Client: My target is Fumarase D from Brenneria: MNIHNLTWYPAQRSRVEAIIGLAVVRVCEQGRPVNARTLLDFMYVKLGEMKKKSDREGMLTAISILEKNQDAYAKE

The starting design is an 88-residue minibinder: SSEEELIERILQYLVKGGLMSPEIKKFIASAIIKAKDEKEIKRYVVEALKEAYRIHGPRLLEQIKKSGDKEAEKRFKEFAKTILAQPS

Here is the predicted structure of the unmutated complex.
Amino acid sequence: MNIHNLTWYPAQRSRVEAIIGLAVVRVCEQGRPVNARTLLDFMYVKLGEMKKKSDREGMLTAISILEKNQDAYAKE
Amino acid sequence: SSEEELIERILQYLVKGGLMSPEIKKFIASAIIKAKDEKEIKRYVVEALKEAYRIHGPRLLEQIKKSGDKEAEKRFKEFAKTILAQPS
């Protein structure tokens, strides 16, 4: 039952919003449409460049949110 | 859809015009966070762009005019009429 979702998600909300906002900007700069796949593509590349644990944790949280959406979409 | 294509083009104008303020980024990010599937991502992003237009509309329209994209200008003006037609 202990999923930690309430504790880590609220504490990470502002960071997750910043990460997704940056991803939108970068995807648009690349001339790509904004959707779960293009955002995730950017976020995985960025994750591989991150060194600080707090940065990586925020990125993994944002990825988890979008992967939930992608998983539901892929079932269709 | 042609409306989805316009909205994506408007996003690119916001970014390239330097109009992706922290407020607009937060509106768009919040929309993406609450979406449950790709359909909701697109719908909620459109809602967030409507809110962004209310905040930055004149400057956004100026950027579209500067781009020379007359189709986007024309269709965005039609879209903006619906957004700006709200009670005082």

Where do they meet?

Consultant: The binder's second helix lies against target Val16, Glu17, Ile20, Val24 and Leu39, and its first helix against Val25, Cys28 and the loop at Pro33 and Val34. A binder loop and the third helix reach target Asn69 and Tyr73. All structures and binding outcomes here are computed, not measured.

Client: What is the predicted effect of Q12M/V15F?

Consultant: Decline, and a steep one. In helix 1, Phe15 meets the same target residues as valine, but Met12 gives up target Cys28, and binder Glu8 loses its hydrogen bond to target Val34. Either change could be responsible.

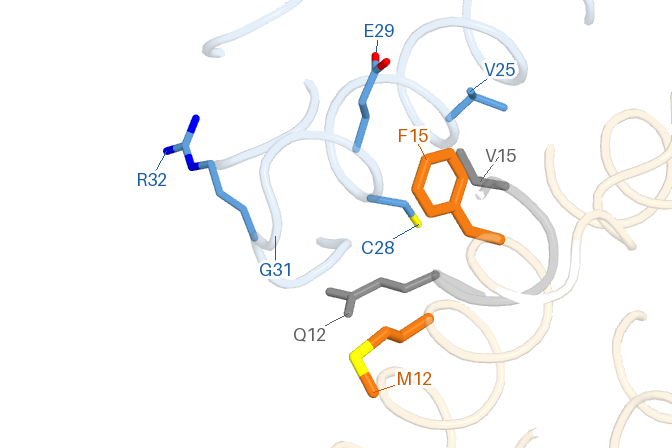
Q12M/V15F near target Val25, Cys28 and Glu29, with old side chains gray, new ones orange and target residues blue. Throughout, dashed lines are the polar contacts of just the one model drawn; the text follows the consensus of the predictions, so the two can differ.

Client: What does I33W do to binding?

Consultant: It weakens predicted binding. On helix 2, tryptophan reaches target Arg13 and Ile65 but leaves Ile20, which the smaller isoleucine probably fits better.

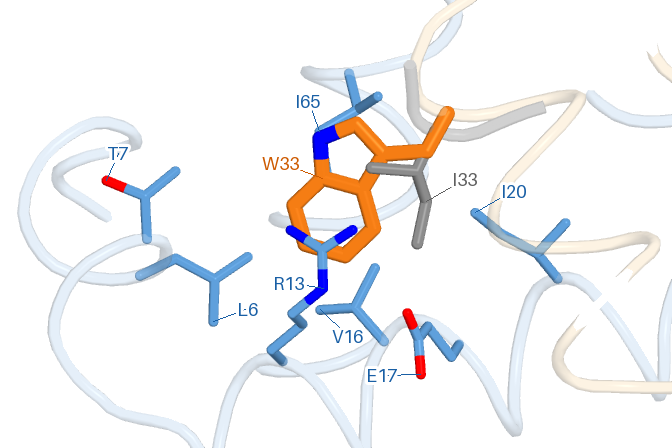
I33W among target Arg13, Val16, Ile20 and Ile65.

Client: Is E8M better, worse or a tie?

Consultant: A predicted tie, so the parent stays. Methionine still rests on target Pro33 and Val34, and losing glutamate's hydrogen bond to the Val34 backbone apparently costs little here.

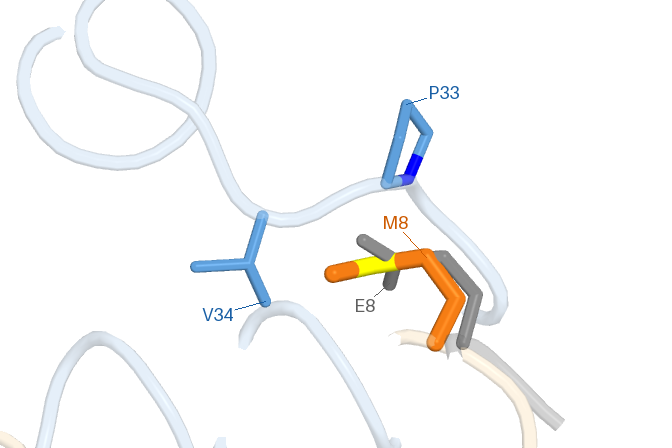
E8M beside target Pro33 and Val34.

Client: Would A29E/I33Q mature affinity?

Consultant: No, predicted affinity erodes sharply, and the mutant has no reliable placement. Binder Ala29 and Ile33 both sit against target Glu17 and Ile20. Polar replacements plausibly suit Ile20 poorly, and the new glutamate may repel Glu17.

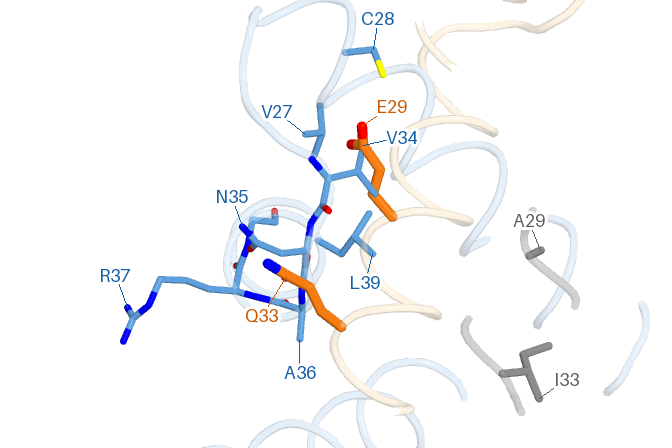
A29E/I33Q laid onto the parent's pose, with target Val34, Asn35 and Leu39.

Client: What is the expected outcome of A29F?

Consultant: Probably much diminished binding. The model again cannot settle on a complex. Alanine's methyl group seems to occupy a space against target Glu17 and Ile20 too tight for a ring.

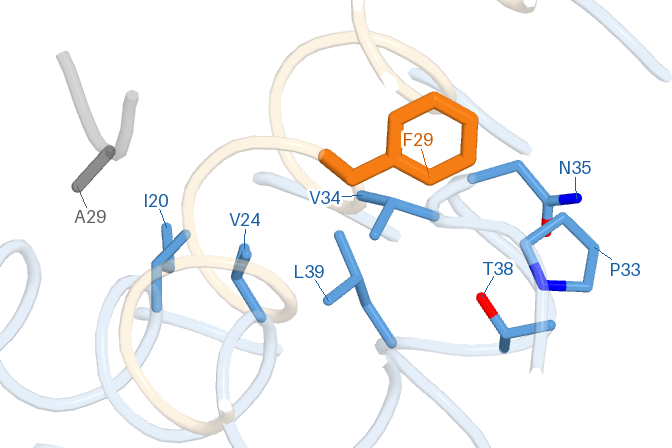
A29F laid onto the parent's pose, with target Ile20, Val24 and Leu39.

Client: Give me a verdict on E8M/K26N.

Consultant: Decline, as modelled. Met8 keeps only target Pro33, while Asn26 in helix 2 scarcely reaches target Glu17. Since E8M alone ties, suspicion falls on losing Lys26, whose long, positive side chain suits that glutamate.

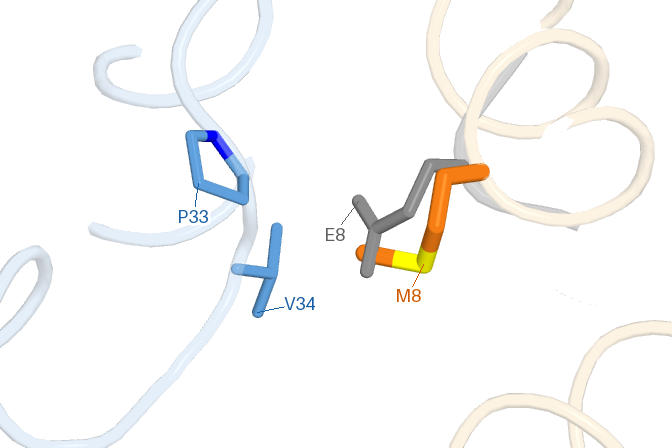
The E8M change beside target Pro33 and Val34.

Client: How does I28S/D37N affect binding?

Consultant: It greatly weakens predicted binding, leaving no trustworthy pose. In the parent, Ile28 covers target Val24, whereas loop residue Asp37 only grazes target Asn69 and Tyr73. Lost hydrophobic packing is the likelier cause, though neither change is isolated.

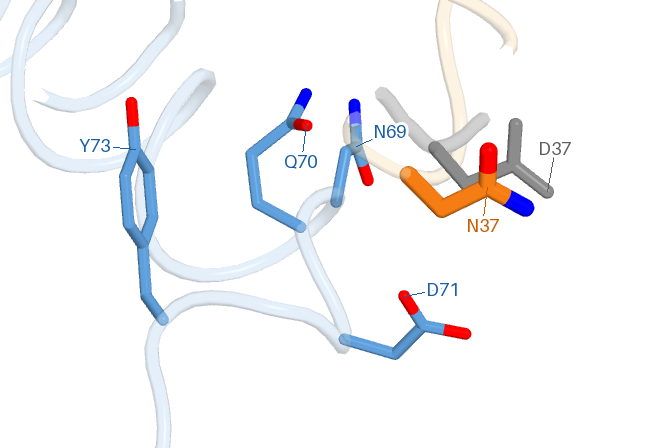
The D37N change near target Asn69 and Tyr73.

Client: Better, worse or tie for E8S/I32F?

Consultant: Better in the prediction, and this mutant becomes the parent. Where Ile32 touches target Ile20 and Leu39, Phe32 spans Val34, Asn35, Leu39 and Leu66, and its backbone hydrogen-bonds to Asn69. Ser8 keeps the bond to target Val34, and binder Gln12 gains one to the target's Arg32 backbone, although binder Glu38 loses its bond to target Ala36. The ring may fill a hydrophobic hollow more completely, but the credit belongs to the pair.

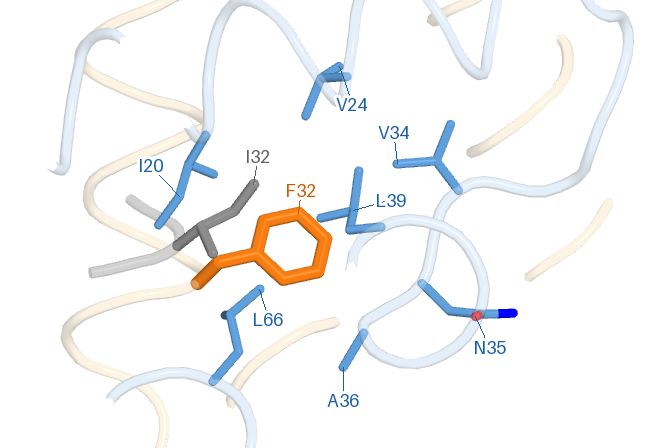
The I32F change among target Val34, Asn35, Leu39 and Leu66.

Client: Is K25H/K26R affinity-maturing?

Consultant: No, computed affinity falls. His25 hydrogen-bonds to the target backbone at Gly21 and Leu22 but drops lysine's packing against Val25, and Arg26 hardly meets target Glu17. The new bonds and retained positive charge seem not to compensate.

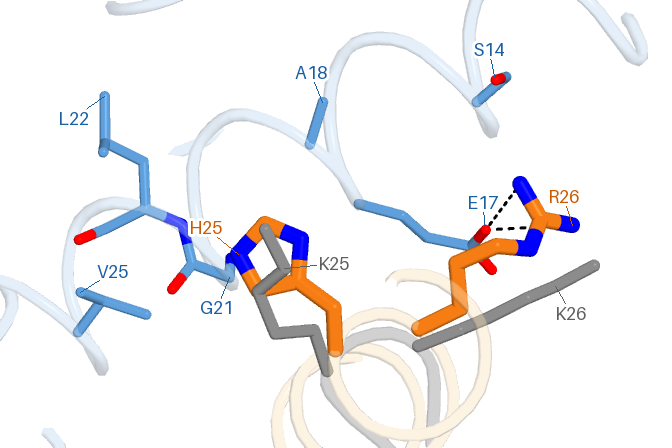
K25H/K26R near target Glu17, Gly21, Leu22 and Val25.

Client: What should I expect from V15L?

Consultant: Probably diminished binding. Leucine adds target Glu29 to Val25 and Cys28, yet binder Ile33 loses a backbone hydrogen bond to target Asn69. Extra bulk on helix 1 may shift how the binder sits.

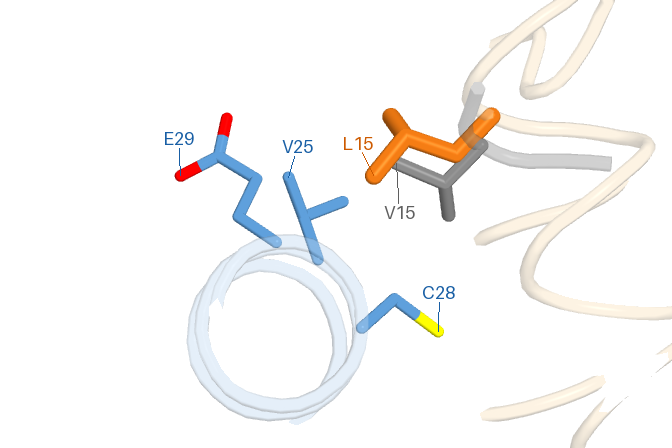
V15L against target Val25, Cys28 and Glu29.

Client: Sum up A29T/F32R.

Consultant: Decline, predicted to be severe, with no dependable pose. Threonine may crowd target Glu17 and Ile20, while arginine puts a charge where the parent's ring meets target Leu39 and Leu66. Either might suffice.

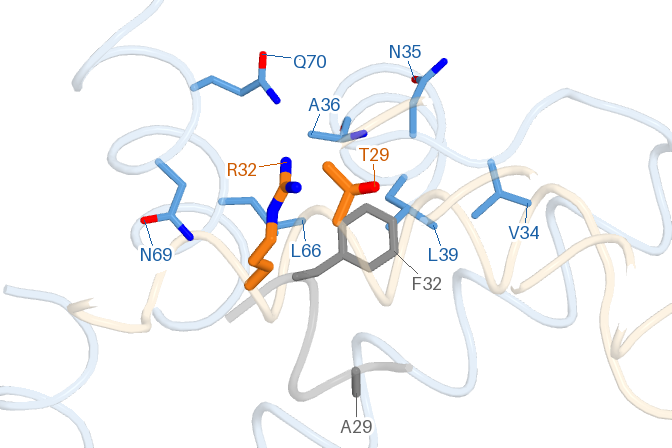
A29T/F32R laid onto the parent's pose, with target Val34, Leu39 and Leu66.

Client: What does K25Y/I33Y do?

Consultant: It weakens modelled binding drastically, and the binder's placement becomes uncertain. The parent's Lys25 lies over target Gly21 and Val25, and its Ile33 against target Leu6, Val16, Glu17 and Ile20. A poorly fitting ring at 33 would echo I33W, but Tyr25 may contribute.

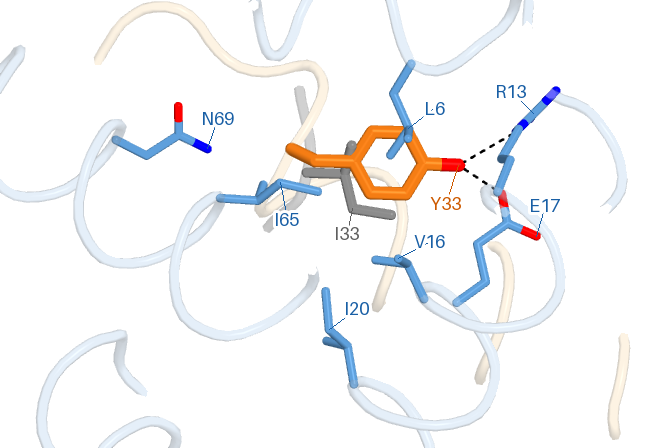
The I33Y change among target Leu6, Val16, Glu17 and Ile20.

Client: How would you tag D37S/I41L: better, worse or tie?

Consultant: Better, by prediction, so both changes carry forward. Binder residue 37 moves from target Tyr73 to Glu76, Leu41 in helix 3 brushes Tyr73, and binder Ala35 gains a backbone hydrogen bond to that tyrosine. Binder Ser30 loses its bond to target Glu17. Removing a negative charge near Glu76 could help, though the two changes are not separated.

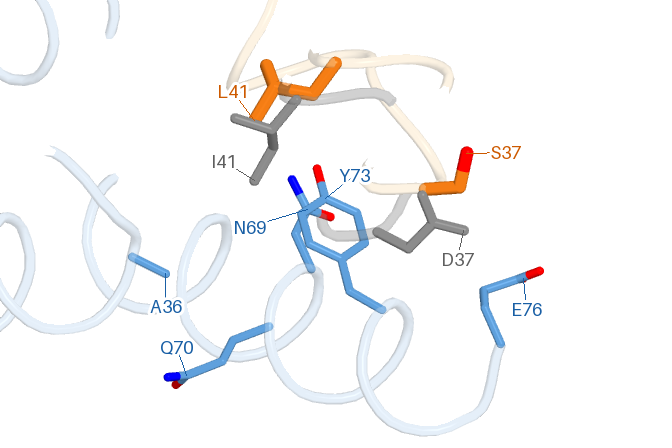
D37S/I41L near target Asn69, Tyr73 and Glu76.

Client: Would E4Y/E38N count as affinity maturation?

Consultant: No, it erodes predicted affinity. Tyr4 in helix 1 loses glutamate's faint contact with target Asn35, while Asn38 still leans on target Tyr73. These small differences do not explain the result.

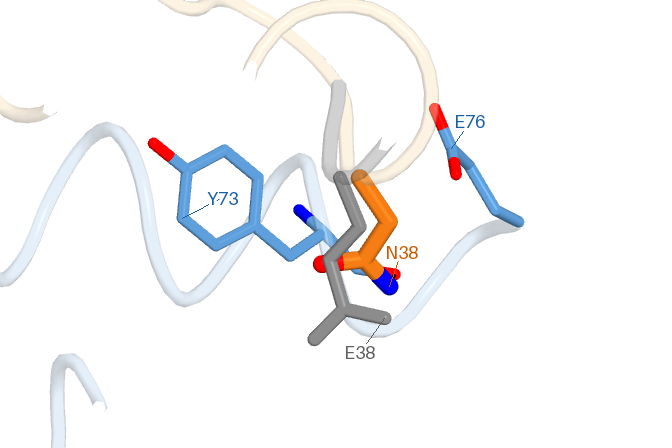
The E38N change beside target Tyr73 and Glu76.

Client: What is the expected result of S8L/K36I?

Consultant: Probably reduced binding. Leu8 touches target Pro33 but loses serine's bond to Val34, and Ile36 in the binder loop finds target His4. Binder Gln12 and Ala35 lose their hydrogen bonds too, so the added packing may be a poor trade.

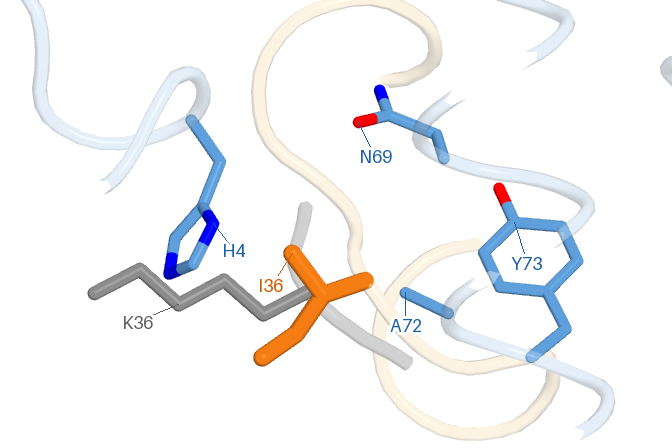
The K36I change near target His4, Ala72 and Tyr73.

Client: And a verdict on A72F?

Consultant: Improvement, as computed, making this the parent. Binder position 72 is in helix 4, and neither side chain steadily touches the target, so contacts offer no explanation. Firmer packing within the binder is only a possibility.

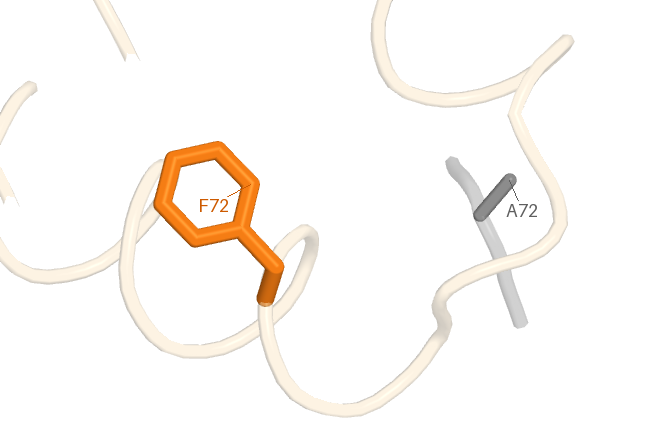
A72F, with the old binder laid onto the new pose and no target residue close enough to draw.

Client: What happens to binding with A35K/K36R?

Consultant: It is predicted to weaken. Lys35 touches target Ala72 but lacks alanine's backbone bond to Tyr73, which Arg36 only skims. Hydrogen bonds appear from binder Ser30 to target Glu17 and from binder Lys34 to target Asn69, apparently without making up the loss.

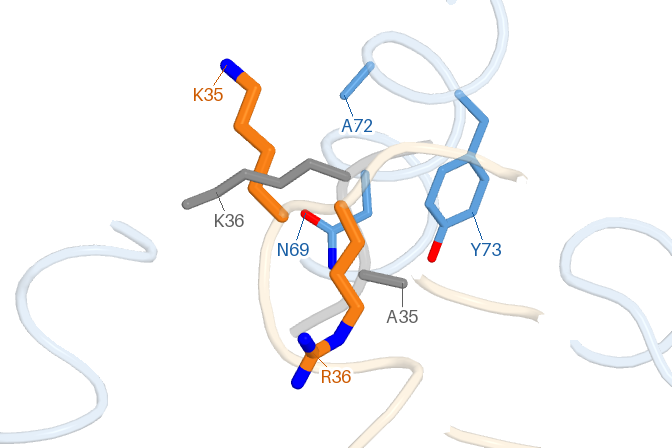
A35K/K36R near target Asn69, Ala72 and Tyr73, with the old binder laid onto the new pose.

Client: Which design ranks best overall?

Consultant: The one carrying E8S/I32F/D37S/I41L/A72F, predicted to bind far better than the start, with a confidently modelled interface: SSEEELISRILQYLVKGGLMSPEIKKFIASAFIKAKSEKELKRYVVEALKEAYRIHGPRLLEQIKKSGDKEFEKRFKEFAKTILAQPS

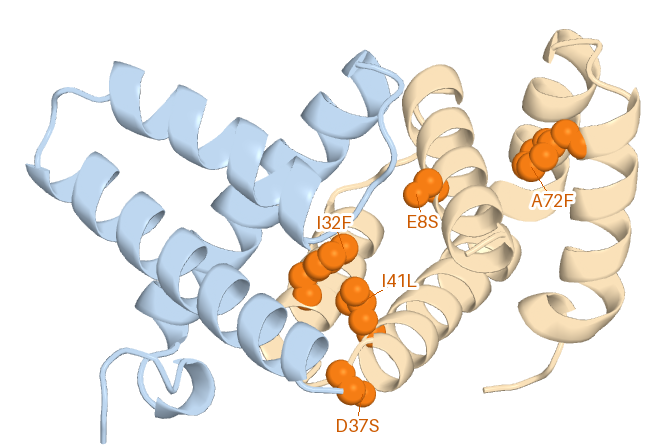
The final complex, target pale blue and binder pale orange, with side chains that differ from the start as orange spheres.

Client: So what does this target want from a binder?

Consultant: The predictions favor a closely fitted hydrophobic face on helix 2: Ile28 on target Val24, a small Ala29 and a branched Ile33 against target Ile20, and an aromatic Phe32 among target Val34, Leu39 and Leu66. Alongside, they favor lysines at 25 and 26, reaching target Val25 and Glu17.

On helix 1, they favor a compact Val15, with Ser8 and Gln12 hydrogen-bonding to the target's loop backbone. Around target Tyr73 and Glu76, the preferred binder has small Ala35 and Ser37, plus Glu38 and Leu41. Away from the interface, it has Phe72.

The clearest things to avoid are extra bulk at binder positions 15, 29 and 33. Polar or charged replacements at 28, 29, 32 and 33 also fare badly in the predictions, though that evidence comes only from paired changes.